# Mutating a minibinder against an HTH cro/C1-type domain-containing protein

The target was an HTH cro/C1-type domain-containing protein from Bacillota.

Target sequence: MKNNELNIEIGQRLRNIRIKKNLTQEEMADRICVSCKHYGEVERGKSGFSLENWIRLSTAFHIDLNYLFAGQNTDKIEEDTNFYLIPQQTEDQKMLLQNIFELIEEYAELKK

Starting binder sequence: SSAFEDRVIAAAGLSEEDSKFVKKVMDEGFEVIDELFEKLGIKDEKLYNKGVSALENAMSILVEAGDFDAMKDLVDRMKAKLNQ

Predicted complex (target, then binder):
Amino acid sequence: MKNNELNIEIGQRLRNIRIKKNLTQEEMADRICVSCKHYGEVERGKSGFSLENWIRLSTAFHIDLNYLFAGQNTDKIEEDTNFYLIPQQTEDQKMLLQNIFELIEEYAELKK
Amino acid sequence: SSAFEDRVIAAAGLSEEDSKFVKKVMDEGFEVIDELFEKLGIKDEKLYNKGVSALENAMSILVEAGDFDAMKDLVDRMKAKLNQ
């Protein structure tokens, strides 16, 4: 099965989320009562969590499981397109979109 | 974009020279939005229209204020971010 490739993608997105929240692996692992070693293996794509632990993680850190498991933002639904909307974007590319929109808004507010 | 640009220029009463400059800068800004969505592979039409509308709002405000340097600065900074 292709579980190794899926685990790698999920782990990368989990790692990006954690770094963006400025949290250590220990802090994440402690909150859901798993070992830091096991948490690190999940981020590296070598293992996974139980469904219960994924739910604990999502609840504790407000993580969008649609993004985490499928690379899909809540505002973008896969069923409404002929192409998967966000499967290829990195977090850096998503930040690019946000940064340009914020820049546009900054200029609109400066002249109000 | 052409209809929006004509309305903003007409409403502001710009000289022919200023109208050409403003239209060129607006065109460049809208091209950056197009390039951004193409580069990211985003097909979400609502999000694209939100981006276009946000730029239209900013450009309308800056043209009404007569701050063409700020218009050019905005577009130049958008280009810089896109190319980083």

Every binding outcome here rests on predicted structures, so both were computed rather than measured.

## Ser15Asp, Leu36Ile and Lys81Tyr

Put simply, Ser15Asp, Leu36Ile and Lys81Tyr were predicted to make the binder stick less tightly than the starting design, the first incumbent. The binder's Leu36 had rested against target Leu96, Leu97 and Ile100, and its Lys81 against target Asn99, Ile100 and Leu103. Ser15 had no lasting contact. Branching or bulk may have disturbed this largely nonpolar patch, but the variant could not be placed reliably.

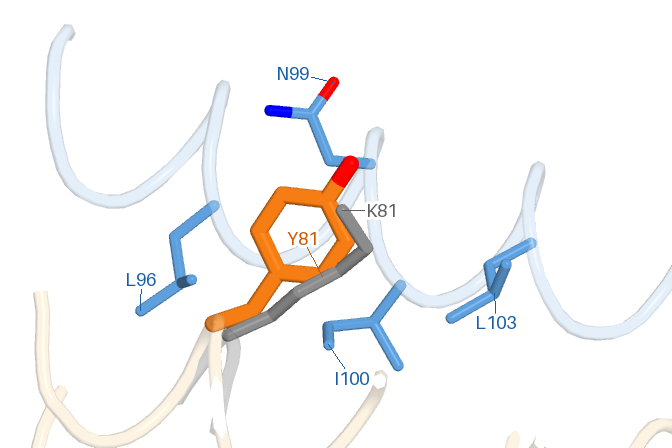
Lys81Tyr beside target Leu96, Asn99, Ile100 and Leu103, with the old side chain gray, the new one orange and target residues blue. Here and below, any dashes link polar atoms that lie close in one sampled model; only those that persist from model to model count as bonds in the text.

## Gly41Arg, Gly51Ala and Asp67Asn

Gly41Arg, Gly51Ala and Asp67Asn had essentially no expected effect on affinity, and the incumbent stayed. The binder shifted, and its Ala51 met target Phe101, which glycine had only grazed. Arg41 found no stable partner, while neutral Asn67 gave up the salt bridge to target Lys111. Other contacts with target Gln89, Phe101 and Lys111 also disappeared, so gains and losses may have cancelled.

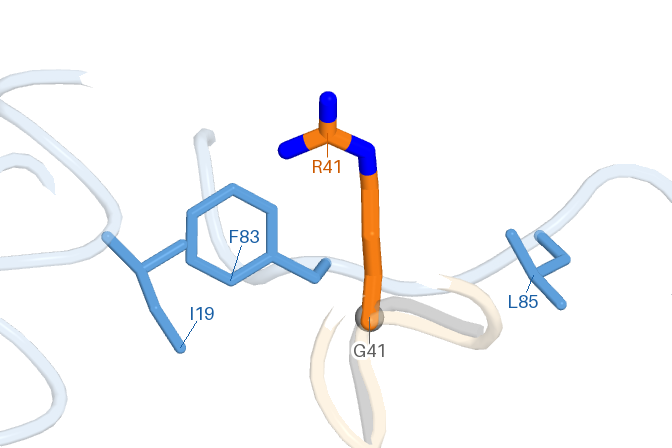
Gly41Arg near target Ile19, Phe83 and Leu85, with the old binder laid onto the new pose.

## Leu74Phe

The Leu74Phe variant's predicted binding was weaker than the incumbent's. From the binder's fourth helix, Leu74 had nestled among target Leu103, Ile104 and Tyr107. Phenylalanine is also hydrophobic, but its rigid ring is larger. No dependable pose emerged, suggesting that this spot required a particular shape as well as nonpolar character.

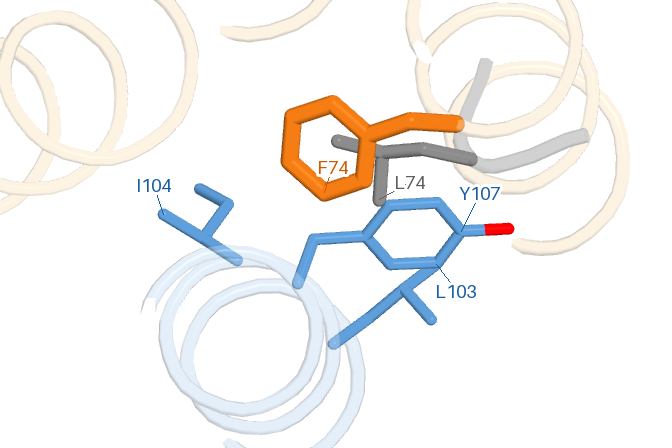
Leu74Phe beside target Leu103, Ile104 and Tyr107.

## Leu40Thr, Asp67Tyr and Asp73Met

The form carrying Leu40Thr, Asp67Tyr and Asp73Met gripped the target less tightly in the prediction. Binder Leu40 had touched target Gln93 and made a backbone hydrogen bond to Gln89. The binder's Asp67 had paired with target Lys111, and its Asp73 had hydrogen-bonded to target Tyr107. Removing both carboxylates and shortening the leucine could each have hurt, but the uncertain pose left the cause open.

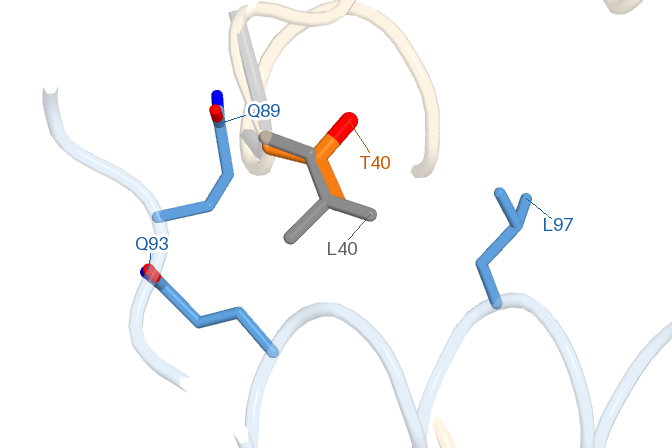
Leu40Thr near target Gln89, Gln93 and Leu97, with the variant laid onto the incumbent's pose.

## Leu36Glu, Asp67Gly and Arg77Asn

In short, Leu36Glu, Asp67Gly and Arg77Asn loosened the binder's predicted hold. No reliable pose was found. Glutamate put a charge where the binder had faced target Leu96, Leu97 and Ile100, and glycine could not form the salt bridge to target Lys111. Asparagine was perhaps too short to replace Arg77, which had lain against target Leu103 and hydrogen-bonded to Tyr107.

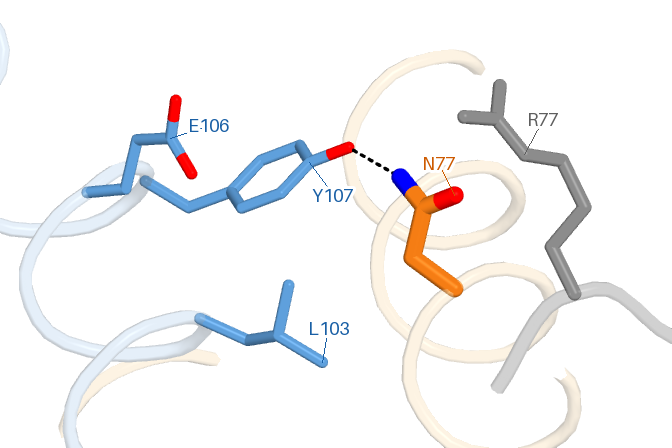
Arg77Asn beside target Leu103, Glu106 and Tyr107.

## Leu82Arg

The expected effect of Leu82Arg on affinity was detrimental. Near the end of the binder's fourth helix, Leu82 had only brushed target Leu96 and Ile100, and the variant had no trustworthy placement. Such light contacts hardly explained the loss, though a charge may have been unwelcome beside those nonpolar residues.

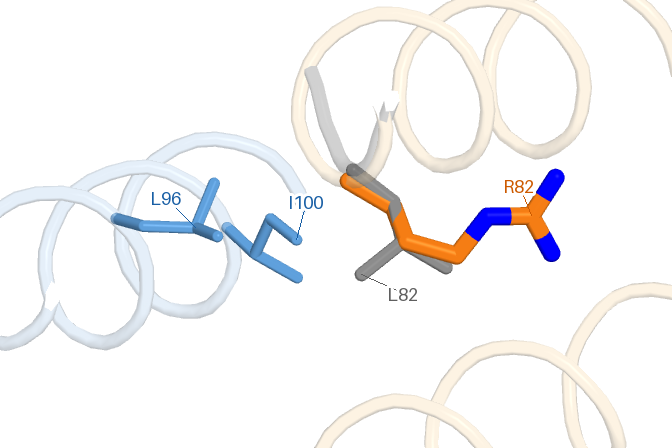
Leu82Arg near target Leu96 and Ile100, with the variant laid onto the incumbent's pose.

## Leu74Asp

For the Leu74Asp variant, computed binding was weaker than the incumbent's. Aspartate offered a short, charged side chain where leucine had covered target Leu103, Ile104 and Tyr107, and the pose became uncertain. Burying a charge is costly. Taken with Leu74Phe, this suggested that leucine supplied both suitable size and suitable chemistry.

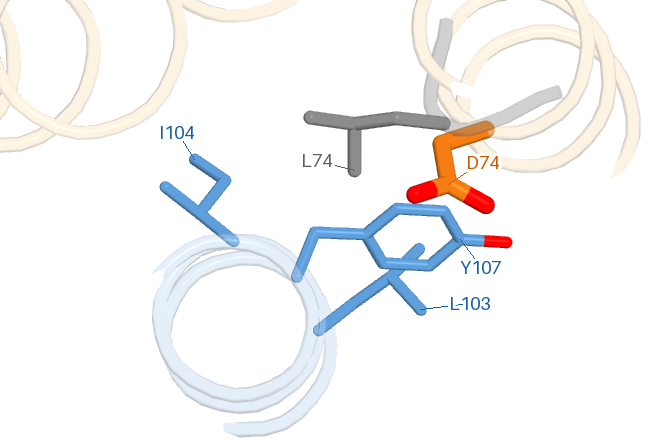
Leu74Asp near target Leu103, Ile104 and Tyr107, with the variant laid onto the incumbent's pose.

## Lys46Tyr and Gly51Phe

With Lys46Tyr and Gly51Phe, the binder was predicted to grip more tightly, and this variant became the incumbent. Both positions lay in its third helix. Where Gly51 had only skimmed target Phe101, the new ring reached Leu97, Ile100 and Phe101, plausibly burying more hydrophobic surface. Tyr46, like the lysine, had no lasting contact, although neither mutation was tested alone.

As the pose shifted, binder Ala54 replaced Phe37 and Leu47 against target Phe101, and binder Leu40 lost its hydrogen bond to target Gln89.

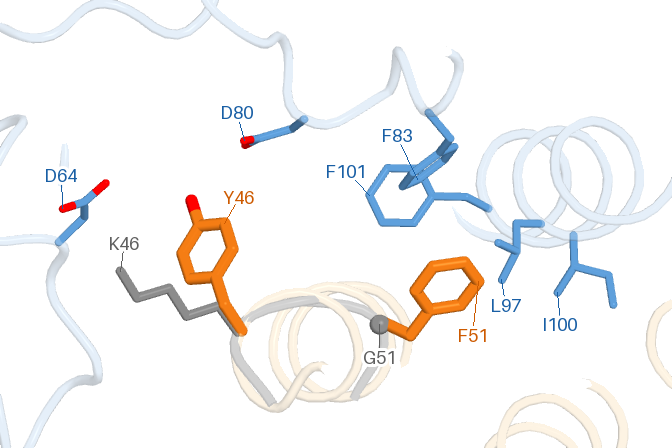
Gly51Phe and Lys46Tyr with target residues including Leu97, Ile100 and Phe101, the old binder laid onto the new pose.

## Ile42Met, Ala58Phe and Arg77Lys

Put simply, Ile42Met, Ala58Phe and Arg77Lys were predicted to make the binder stick far less tightly. Binder Ile42 had touched target Gln89 and Leu97, Ala58 had sat against target Ala108, and Arg77 had engaged target Leu103 and Tyr107. Two facing alanines leave little room for a ring, so crowding was plausible, but the variant gave no credible pose to confirm it.

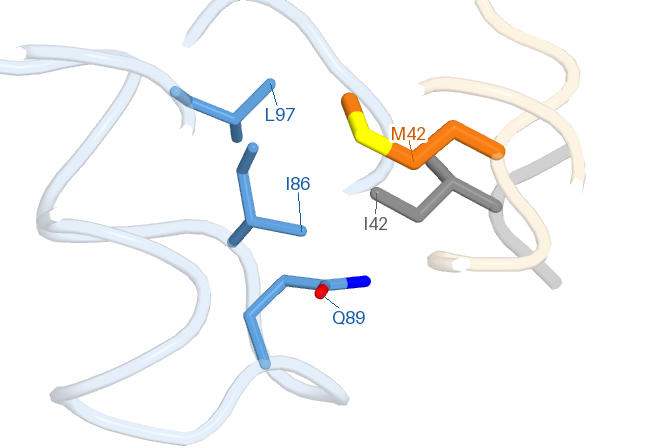
Ile42Met beside target Ile86, Gln89 and Leu97.

## Leu40Ile and Ala54Phe

The computed effect of Leu40Ile and Ala54Phe on affinity was unfavorable. Binder Ile40 still met target Gln93 and Leu97 and added a backbone hydrogen bond to Gln93. Phe54 extended alanine's contact with target Phe101 to Ile104. In the shifted pose, binder Arg77 gained a salt bridge to target Glu106, while Ile42 left target Leu97. These mostly added contacts did not explain the decline.

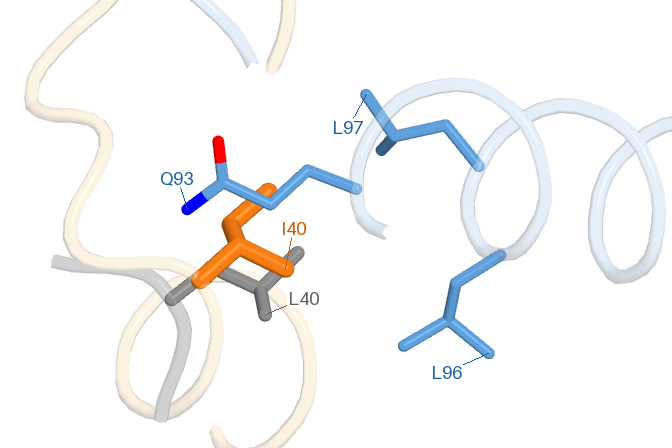
Leu40Ile near target Gln93, Leu96 and Leu97, with the old binder laid onto the new pose.

## Leu47Val, Leu74Ile and Met78Pro

The variant combining Leu47Val, Leu74Ile and Met78Pro had far weaker predicted binding than the incumbent. Binder Leu47 had been peripheral, but Leu74 and Met78 together had covered target Ile100, Leu103, Ile104 and Tyr107. Proline lacks the backbone hydrogen a helix needs, and beta-branched residues suit helices less well than leucine. The fourth helix may have suffered, though no pose was reliable.

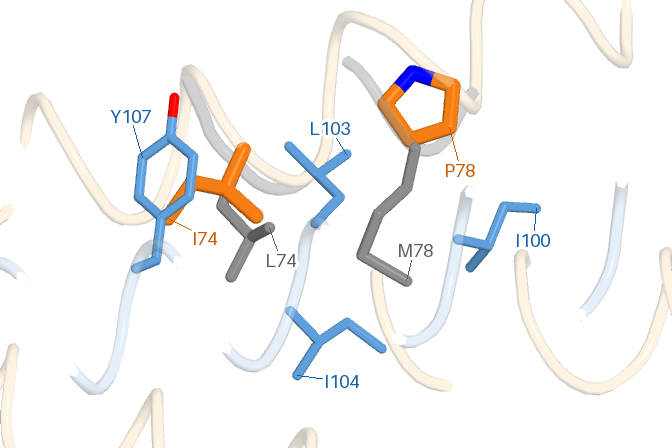
Leu74Ile and Met78Pro near target Ile100, Leu103, Ile104 and Tyr107, with the variant laid onto the incumbent's pose.

## Asp44Ser, Lys50Met and Arg77Lys

The form bearing Asp44Ser, Lys50Met and Arg77Lys held the target more tightly in the model and became the incumbent. In a binder loop, Ser44 touched target Phe69 and hydrogen-bonded to its backbone, whereas aspartate had lacked a stable partner. Met50 settled against target Leu51 and Phe101, where lysine had made only glancing contact with Thr81 and Phe101. Lys77 preserved arginine's interactions with target Leu103 and Tyr107.

The pose moved, bringing the backbones of binder Gly41 and Lys43 into hydrogen bonds with target Asn66, and binder Tyr46 against target Ile10. Shedding two charges may have opened this additional surface to the binder, but no mutation could be credited alone.

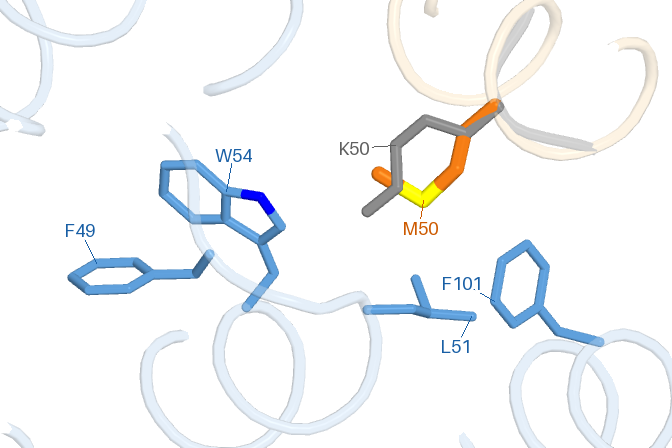
Lys50Met near target Phe49, Leu51, Trp54 and Phe101, with the old binder laid onto the new pose.

## Gly41Ser and Met78Phe

Simply stated, Gly41Ser and Met78Phe left the binder sticking about as before in the prediction, and neither was kept. Ser41 retained the hydrogen bond to target Asn66, which needed only the binder's backbone. Phe78 touched target Ile100 but lost methionine's reach to Leu103 and Ile104. Binder Lys43 gained target Gln72 as Lys81 lost target Asn99, perhaps an even exchange.

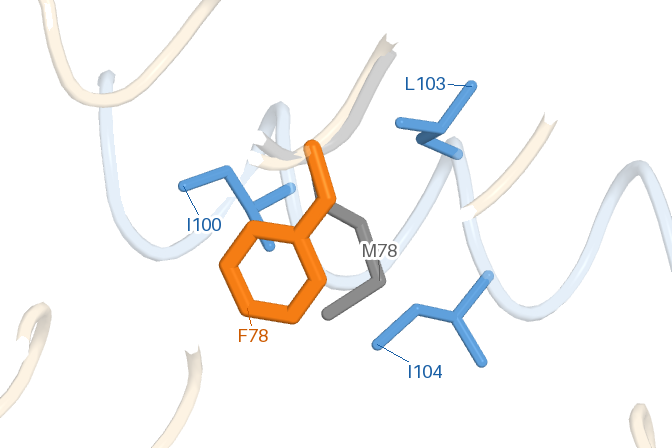
Met78Phe beside target Ile100, Leu103 and Ile104.

## Glu45Trp, Phe51Met and Lys77Tyr

The predicted effect of Glu45Trp, Phe51Met and Lys77Tyr on affinity was harmful. Binder Trp45 forfeited a salt bridge to target Lys2 and found no replacement. Met51 kept target Leu97, Ile100 and Phe101 but missed Leu51. Tyr77 still lay against target Leu103 and Tyr107, yet both it and binder Asp73 now lacked hydrogen bonds to Tyr107. Binder Ile42 also left target Leu97. Several small losses probably added up.

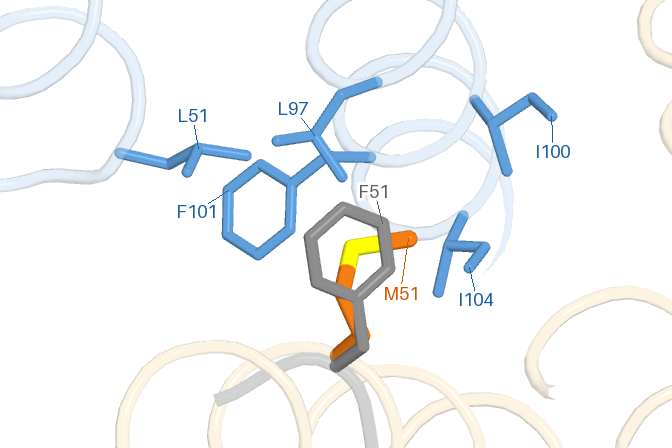
Phe51Met beside target Leu51, Leu97, Ile100, Phe101 and Ile104.

## Ser44Asp, Phe51Ala and Lys77Arg

Modelled binding of the variant with Ser44Asp, Phe51Ala and Lys77Arg was far weaker than the incumbent's. Binder Ala51 merely grazed target Phe101, abandoning Leu51, Leu97 and Ile100. Asp44 touched target Phe69 and Ala70 without serine's hydrogen bond, while Arg77 behaved like lysine. Binder Tyr46 gained target Leu6 but lost its packing and hydrogen bond with Trp54, and Ile42 left target Leu97. The missing ring was a likely contributor, though it was not isolated.

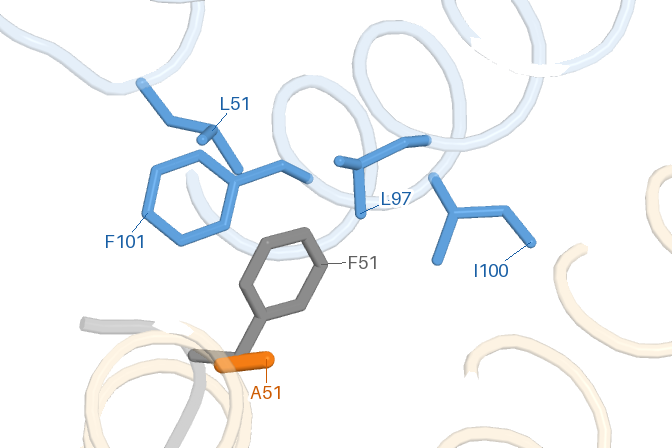
Phe51Ala beside target Leu51, Leu97, Ile100 and Phe101.

## Leu40Ala, Leu47Phe and Lys77Pro

The binder carrying Leu40Ala, Leu47Phe and Lys77Pro was expected to grip less tightly. Its Phe47 reached beyond target Phe69 to Leu51, Trp54 and Leu65, but its Tyr46 lost target Trp54, possibly displaced by the new ring. Ala40 only skimmed target Gln93 and Leu97, which leucine had pressed against. Pro77, awkward within a helix, lost the hydrogen bond to target Tyr107, as did binder Asp73. New contacts with target Gln89, Gln93 and Tyr107 apparently did not compensate.

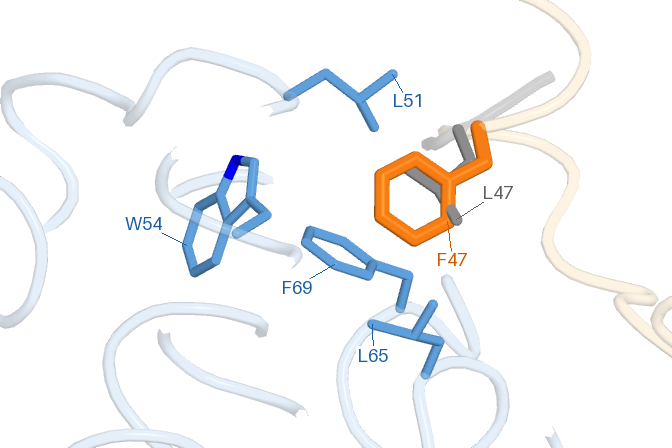
Leu47Phe beside target Leu51, Trp54, Leu65 and Phe69.

## Ile42Met

Put simply, Ile42Met was predicted to make the binder stick more tightly, and the variant became the incumbent. This loop residue traded contact with target Leu97 for Gln89. A flexible, unbranched side chain may have fitted better, although the swap alone did not explain the gain. The same mutation had appeared in a much poorer combination on an earlier incumbent, showing how companions or background can hide a useful change.

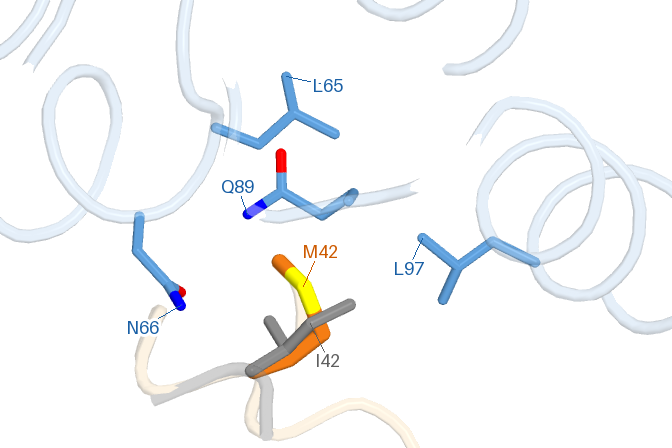
Ile42Met beside target Leu65, Asn66, Gln89 and Leu97.

## The resulting design

The best design carried Ile42Met, Asp44Ser, Lys46Tyr, Lys50Met, Gly51Phe and Arg77Lys. Its predicted binding was far stronger than the starting design's, and its interface was modelled with confidence.

Final binder sequence: SSAFEDRVIAAAGLSEEDSKFVKKVMDEGFEVIDELFEKLGMKSEYLYNMFVSALENAMSILVEAGDFDAMKDLVDKMKAKLNQ

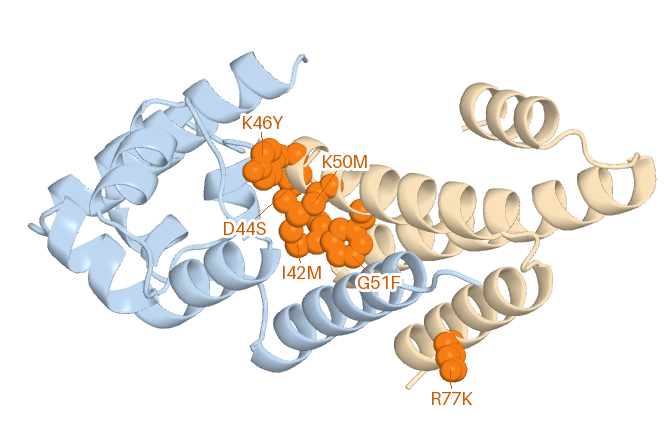
The whole final complex, with the target pale blue, the binder pale orange and side chains that differ from the start as orange spheres.

## What this target wants from a binder

The predictions favored hydrophobic coverage of the target helix running from Leu96 to Ala108. Binder Leu36, Leu40, Leu55, Leu74 and Met78 supplied aliphatic side chains, with leucine preferred at position 74. A large ring at binder position 51 and methionine at 50 bridged target Phe101 and Leu51. Small alanines stayed at binder positions 54 and 58, although larger residues were tried there only in combinations.

The favored designs also reached a second surface, with binder Tyr46 against target Ile10 and Trp54, Ser44 and Leu47 against target Phe69, and backbone hydrogen bonds to target Asn66. Methionine suited binder position 42, beside target Gln89. At the other end, binder Asp73 and a long, basic residue at 77 hydrogen-bonded to target Tyr107.

The predictions argued against aspartate or phenylalanine at binder position 74 and arginine at 82. Less directly, they disfavored prolines in the fourth helix, shrinking Phe51 or Leu40, and giving up the hydrogen bonds to target Trp54 and Tyr107.